Recognition of L-threonylcarbamoyladenylate synthase by a helical minibinder

A tryptophan on the final helix of the target is the only aromatic residue in a site otherwise built from aliphatic, polar and charged side chains. The target is L-threonylcarbamoyladenylate synthase from an Acidobacteriota bacterium, and the binder is a helical protein of 72 residues. All structures and changes in binding described here are computed predictions, and none has been checked by measurement.

Target sequence: MTIELTVDADAPAESAVAEIASGIGRGQVVVCPTETLYALVADAANAAAVERVCAIKGRGGDQPLPLMAADVTQVEATLGPMGGVGASLAAAFWPGPLTLVVRATGRVDPRCRAADGSVAVRVAGHAVARAIAREVGGLVTSTSANRSGGGGVARVTDINGQVRGMVDLIVNSGTLAGGAPSTIVDVRGGMPKLVREGAIAWSHVLRSVT

Starting binder sequence: MKTREQQHDERFEAVLARFAREQAALYRRAGITDPDDEAGGAEVAREPVLLELLPEAMRLLREAKEARRRAQ

Co-folded model of the target and the binder:
């Protein structure tokens, strides 16, 4: 049975955040708002919860689940320090709709790691998402709240019925901005490489590090 | 007459326009239609034509920035 909880987008109640995070810590899979679209959130350290996210997505390929953190400190505690271009882009665009592909030096569930060892991570711009990640105390998944190949959703009423039936909780913070998803940039080398141009223009990324 | 900064900015925009066209063609050739296909996007990002354009774009940005600084 899936529960829906309305949470203020700008000033989430501490008791609600604590309850949501406690559920995530117990292995729940939760639909949470981000600055663009609703995401499937599970504790990235909980293998059973991560497996549930993959099952919800109907994962048909080798696409690793992207991760979300409350801040750079959480990112680096799990994935190792960022330097160079990665540090510069994090400083310029986080919190915000930029996902960085980094070399992970810490342990990460295989379903959140690409075949080449890389991990996709962001510090989301949405206050609810950051508050939840902070209270969980570690990285969480942040994949779109749809089945693979489905469109992103900006309203909880648009969540696919199968997805709705498979999650434990829906955090409703109203209608999100929608539009383009996060921009994804690979920062493992000396120069940024564009994986996906989304909410942040590629020219803006390049200007910020030049 | 165009300033040195304007000349470098125009060349930067031309390089980015080519980058966008090459990337779109690579996506089509690879059959990538799902915006969540991050593995496919990562493979395209490593294509030689894009890797060759990137240093040129960044060089032009540095030169435009330098030209602006000297003009101040």
């Amino acid at each position: 049975m899936t529960i829906e909880l309305t949470v203020d987008a700008d000033a989430p109640a501490e008791s609600a955040v604590a309850e949501i995070a406690s559920g995530i810590g117990r292995g729940q899979v939760v639909v949470c708002p981000t600055e663009t679209l609703y995401a499937l959130v599970a504790d990235a350290a909980n293998a059973a919860a991560v497996e549930r996210v993959c099952a919800i997505k109907g994962r048909g390929g080798d696409q690793p689940l992207p991760l979300m953190a409350a801040d750079v400190t959480q990112v680096e505690a799990t994935l190792g320090p960022m330097g160079g271009v990665g540090a510069s882009l994090a400083a310029a665009f986080w919190p915000g709709p930029l996902t960085l592909v980094v070399r992970a030096t810490g342990r990460v569930d295989p379903r959140c790691r690409a075949a080449d060892g890389s991990v996709a991570v962001r510090v989301a711009g949405h206050a609810v998402a950051r508050a939840i990640a902070r209270e969980v105390g570690g990285l969480v998944t942040s994949t779109s709240a749809n089945r693979s190949g489905g469109g992103g959703v900006a309203r909880v009423t648009d969540i696919n019925g199968q997805v709705r039936g498979m999650v434990d909780l829906i955090v409703n913070s109203g209608t999100l901005a929608g539009g383009a998803p996060s921009t994804i940039v690979d920062v493992r080398g000396g120069m940024p490489k564009l994986v996906r141009e989304g909410a942040i223009a590629w020219s803006h990324v390049l200007r910020s590090v030049t | 007459m165009k300033t040195r900064e304007q000349q470098h900015d125009e060349r930067f925009e031309a390089v980015l326009a080519r980058f966008a066209r090459e990337q779109a063609a690579l996506y089509r050739r690879a059959g990538i239609t799902d915006p969540d296909d991050e593995a496919g996007g990562a493979e395209v990002a490593r294509e030689p034509v894009l890797l060759e354009l990137l240093p040129e774009a960044m060089r032009l940005l540095r030169e435009a920035k330098e030209a602006r600084r000297r003009a101040q």

The tryptophan is W202. In the starting model, the binder's first helix lies against it and the target's nearby L194, S203, L206 and R207. The binder's second helix and the loop before it reach the target's I184 and R196, while its third helix covers the target's M191 to K193 and L206 to T210. Each mutant is compared with the parent sequence, meaning the best design up to that point.

Changing F to T at position 12 is predicted to be strongly deleterious. The binder's F12, in the first helix, rests on the target's S203, L206 and R207, and with threonine no reliable bound arrangement emerges. A short, partly polar side chain probably cannot cover the surface that the ring does.

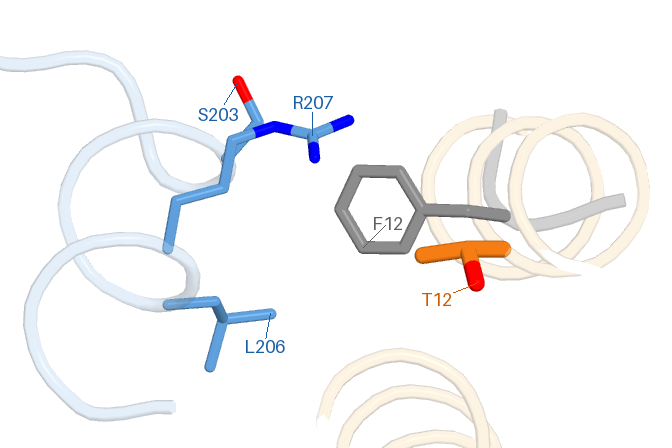
F to T at position 12 beside target S203, L206 and R207, with the old side chain gray, the new one orange and the target's residues blue. These views use one predicted model apiece and draw its polar contacts as dashes; the text counts only contacts that most of the models share.

The mutant with A to G at position 42 comes out behind in the prediction. Both residues only graze the target's V195 from the second helix, and the binder even gains hydrogen bonds elsewhere, through Q23 and D34. The contacts do not explain the loss, though glycine's tendency to loosen a helix might.

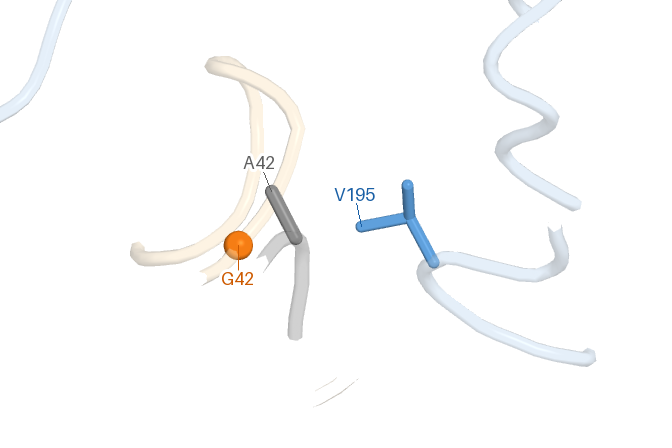
A to G at position 42, with target V195.

With F to Y at position 12, the prediction is strongly deleterious. The packing on the target's S203, L206 and R207 gives way to an uncertain placement of the whole binder, although only a hydroxyl has been added. Taken with threonine, this suggests a snug site that needs bulk but has no room or partner for a polar tip.

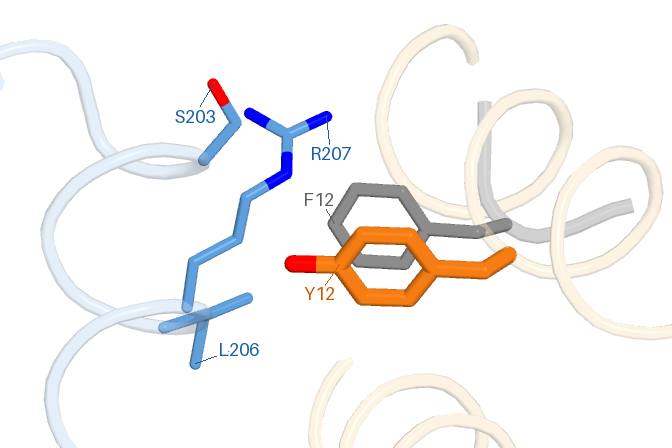
F to Y at position 12, with target S203, L206 and R207.

Replacing F with E at position 19 puts the mutant far behind in the prediction. The binder's F19, in the first helix, lies against the target's L194 and W202. Glutamate makes a hydrogen bond to W202 but gives up that packing, and the binder's P55 loses its contact with the target's M191. A polar bond is apparently poor payment for placing a charge on a hydrophobic patch.

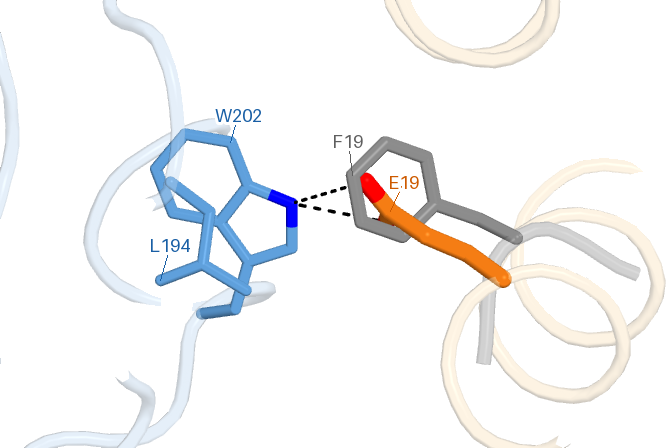
F to E at position 19, with target L194 and W202.

G to Q at position 41 is predicted to be neutral. The glycine, in the second helix, scarcely meets the target's L194 and V195, whereas glutamine packs against V195 and R196. The binder's R46 also gains a salt bridge with the target's D116. The added contacts bring no clear predicted benefit, and the change is not kept.

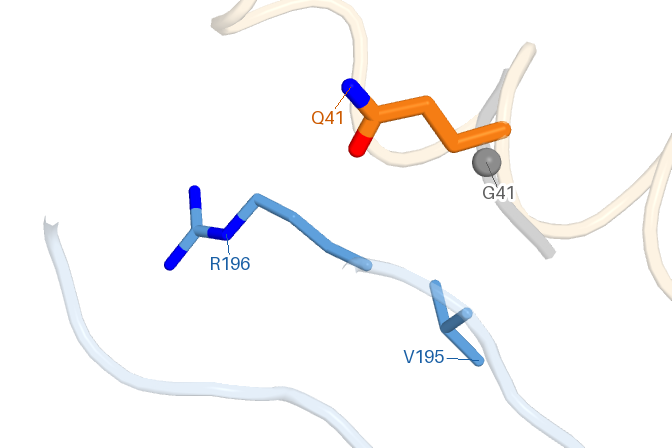
G to Q at position 41, with target V195 and R196.

For Q to L at position 23, the predicted effect is strongly deleterious. The binder's Q23, in the first helix, only brushes the target's L194, and the leucine mutant finds no dependable placement. So light a contact hardly explains the result. Glutamine does bond to the backbone of L194 in the model of the position 42 mutant, however, and a leucine side chain cannot do this.

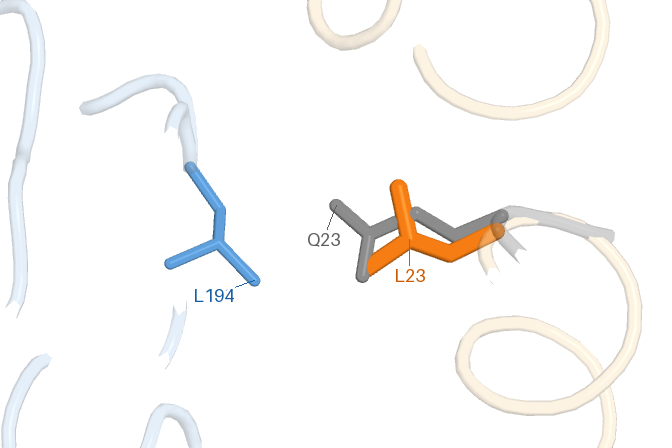
Q to L at position 23, laid onto the parent's bound position, with target L194.

A mutant combining E to P at position 38, L to F at position 51, L to A at position 54 and L to E at position 61 falls far behind in the prediction. In the parent sequence, E38 packs on the target's I184, and the third-helix leucines cover K193 (from position 51), M191 and L206 (from 54), and L206, R207 and T210 (from 61). The mutant cannot be placed with confidence. Proline may disturb the second helix, and alanine and glutamate remove hydrophobic surface, but the causes cannot be separated.

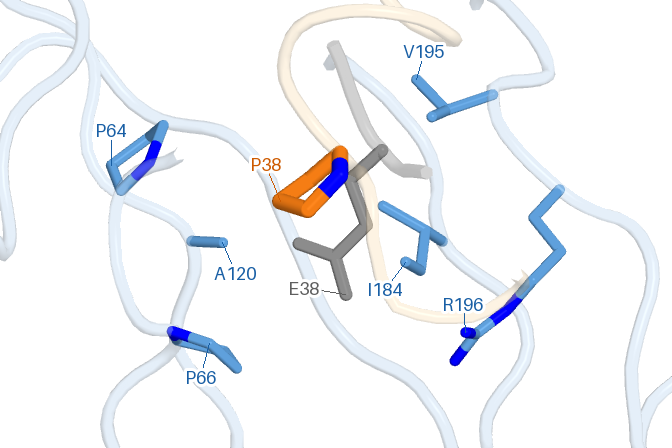
E to P at position 38, with target P64, P66, A120, I184, V195 and R196.

Together, Q to E at position 23, D to E at position 37, R to K at position 46 and L to Q at position 51 are predicted to be strongly deleterious. In the parent, Q23 and the loop residue D37 lightly touch the target's L194 and Q63, R46 sits near the like-charged R188, and L51 packs on K193. No trustworthy complex is obtained for the mutant. Losing the leucine or the glutamine's hydrogen-bond donor could matter, though neither is tested alone here.

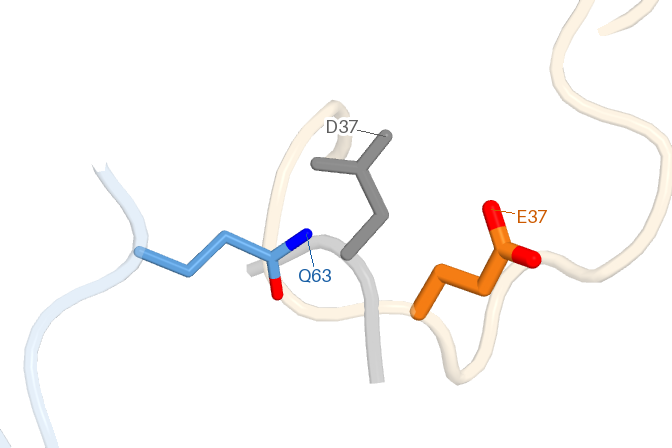
D to E at position 37, laid onto the parent's bound position, with target Q63.

The change of D to E at position 36 comes out ahead in the prediction. The aspartate, in the loop before the second helix, forms a salt bridge with the target's R196. Glutamate instead hydrogen bonds to the target's S144, and its backbone bonds to Q63. The extra methylene seems to let the same charge reach a more suitable polar site. This mutant becomes the parent sequence.

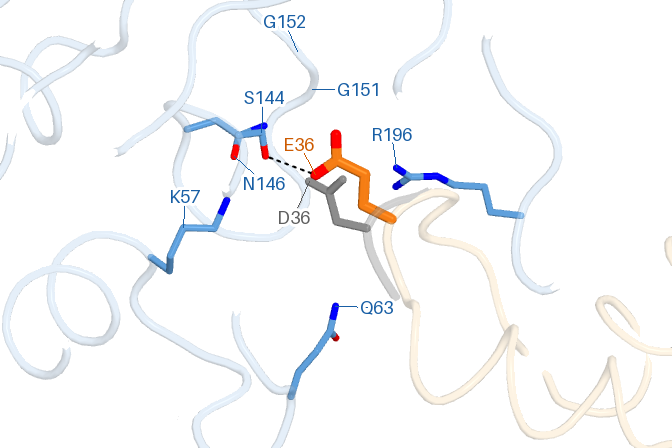
D to E at position 36, with target residues including K57, Q63, S144, N146 and R196.

M to W at position 58 leaves the mutant far behind in the prediction. From the third helix, methionine packs on the target's M191 and L206. Tryptophan keeps M191 and reaches P192, V209 and T210, but leaves L206. Elsewhere, the binder's D34 and E36 gain contacts, while its E38, A42 and L54 lose theirs with the target's R196, V195 and W202. The large rigid ring probably disturbs the seating of the helices.

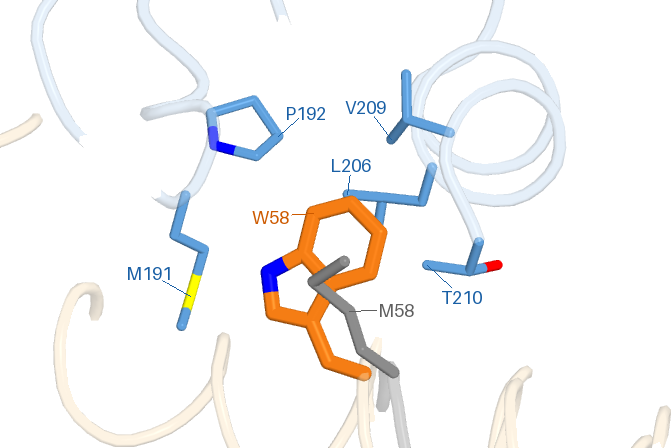
M to W at position 58, with target M191, P192, L206, V209 and T210.

Changing E to W at position 38 is predicted to be beneficial. The glutamate, early in the second helix, packs on the target's I184 and pairs with R196. Tryptophan gives up the salt bridge, keeps I184, and adds packing on P64, P66, V101, A114, S118, V119 and A120, with a hydrogen bond to the backbone of P64. It appears to fill a largely nonpolar pocket that glutamate leaves mostly empty. The binder's Q23 also bonds to the backbone of the target's L194, and its E36 to T143. The change is carried forward along with E36.

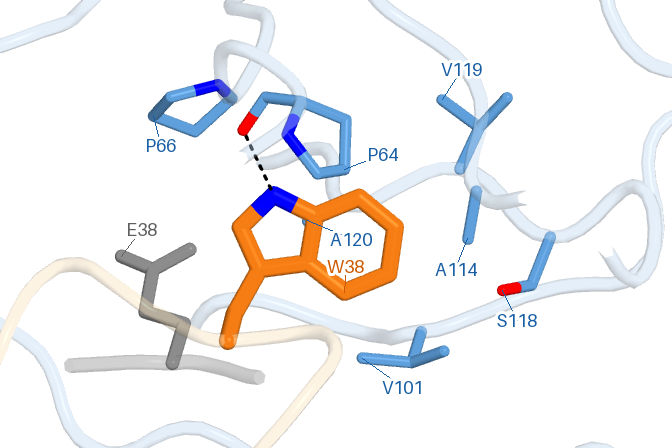
E to W at position 38, with target P64, P66, V101, A114, S118, V119 and A120.

The prediction for F to Y at position 19, A to L at position 45, V to I at position 49 and K to A at position 65, made together, is strongly deleterious. Tyrosine only grazes the target's L194 and W202, where phenylalanine packs. Leucine at 45, in the second helix, extends alanine's contact with K193 to L194 and V195, while the binder's R46 and L51 lose K193. Position 49 stays clear of the target, and position 65 loses a faint contact with T210. Weaker packing at 19 would agree with the glutamate result, but crowding at 45 is also plausible.

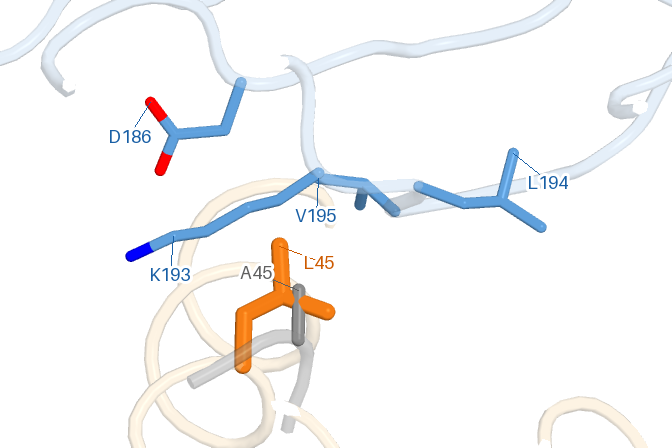
A to L at position 45, with target D186, K193, L194 and V195.

Q to R at position 23, A to I at position 42, R to D at position 46 and L to D at position 51 jointly come out far behind in the prediction. Arginine keeps the bond to the backbone of the target's L194 but brings positive charge near K193. Isoleucine merely brushes Q63, where alanine lies lightly by D186, R188 and V195. The aspartates give up packing on K193 and, at 46, a salt bridge with D116. The binder shifts, and its Y27 and P35 lose hydrogen bonds to the target's V195 and R196. Repulsion and lost packing may both contribute.

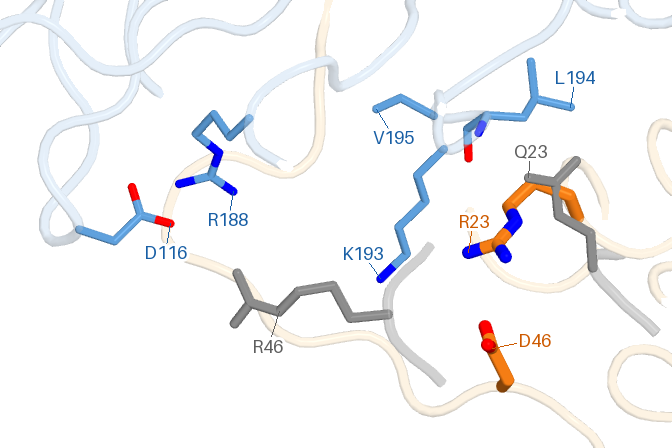
Q to R at position 23 and R to D at position 46, with target D116, R188, K193, L194 and V195.

The combination of D to E at position 9, A to H at position 20, Y to K at position 27 and M to L at position 58 is predicted to be beneficial. Positions 9 and 20, in the first helix, have no stable contact in the parent. Now E9 forms a salt bridge with the target's R207, and H20 packs on W202. Lysine preserves tyrosine's bond to the backbone of the target's V195. Leucine keeps methionine's contacts with M191 and L206, exchanging P192 for T210. Credit cannot go to any one change, and all are carried into the parent sequence.

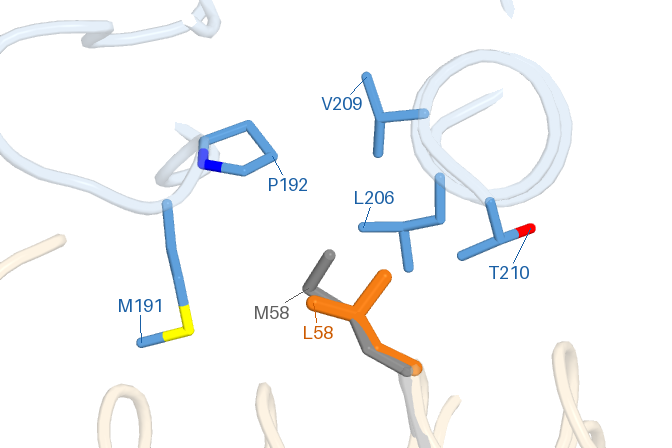
M to L at position 58, with target M191, P192, L206, V209 and T210.

With E to L at position 9, the prediction is neutral. The salt bridge with the target's R207 dwindles to a glancing contact, while the binder's K65 gains packing on T210. The ion pair therefore seems dispensable, as exposed ones often are. The parent retains E9.

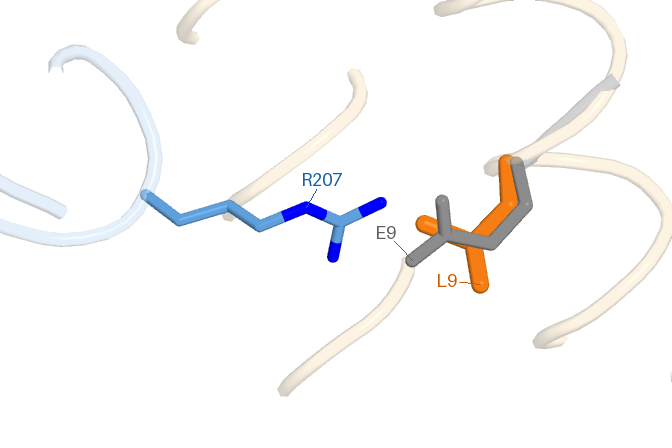
E to L at position 9, with target R207.

A mutant carrying L to H at position 16, D to S at position 34, E to Q at position 36 and L to Q at position 61 is predicted to be strongly deleterious. In the parent, L16 packs on the target's W202 and S203, L61 on L206, R207 and T210, and D34 skims Q63 and S148. E36 forms salt bridges with K57 and R59 and hydrogen bonds to T143 and S144. The mutant binds differently in the model: H16 and Q61 lie by the target's I3, Q36 by R155 and T157, and S34 has no lasting contact. Removing hydrophobic anchors and a paired charge together probably undoes the original fit.

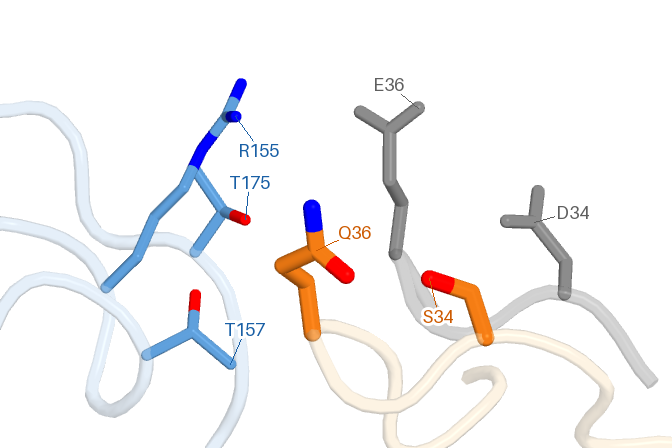
E to Q at position 36 and D to S at position 34, with the parent laid onto the mutant's bound position, beside target R155, T157 and T175.

The best design overall carries E9, H20, K27, E36, W38 and L58. It comes out far ahead of the starting binder in the prediction, with a confidently modelled interface.

Final binder sequence: MKTREQQHEERFEAVLARFHREQAALKRRAGITDPEDWAGGAEVAREPVLLELLPEALRLLREAKEARRRAQ

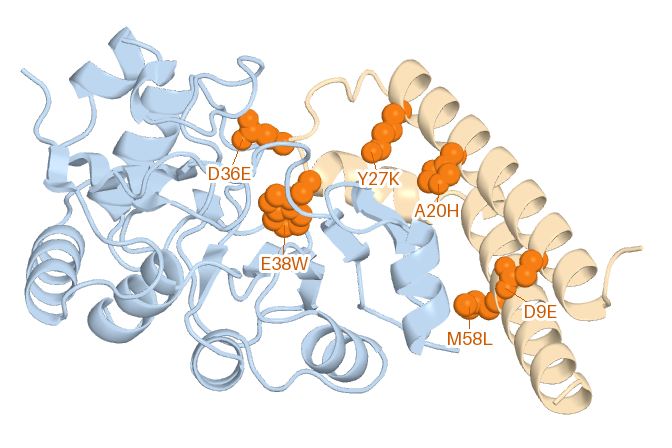
The final complex, with the target pale blue, the binder pale orange and the side chains that differ from the start as orange spheres.

For this target, the predictions favor a binder with tryptophan at position 38, filling the pocket around the target's P64, P66, V119 and I184, and glutamate at position 36, among the target's K57, R59, T143 and S144. They favor phenylalanine at 12 and 19, against the target's L206 and its L194 and W202 respectively, and glutamine at 23, within hydrogen-bonding reach of the backbone of L194. Leucines at 16, 51, 54, 58 and 61 complete the hydrophobic face, and H20 and K27 add contacts with the target's W202 and V195, although these preferences rest on combined changes. Positions 9 and 41 appear more tolerant. The predictions argue against polar replacements for the phenylalanines, leucine at 23, glycine at 42 and tryptophan at 58. Added bulk is favored where a pocket can receive it, and a new contact alone is no assurance of better predicted binding.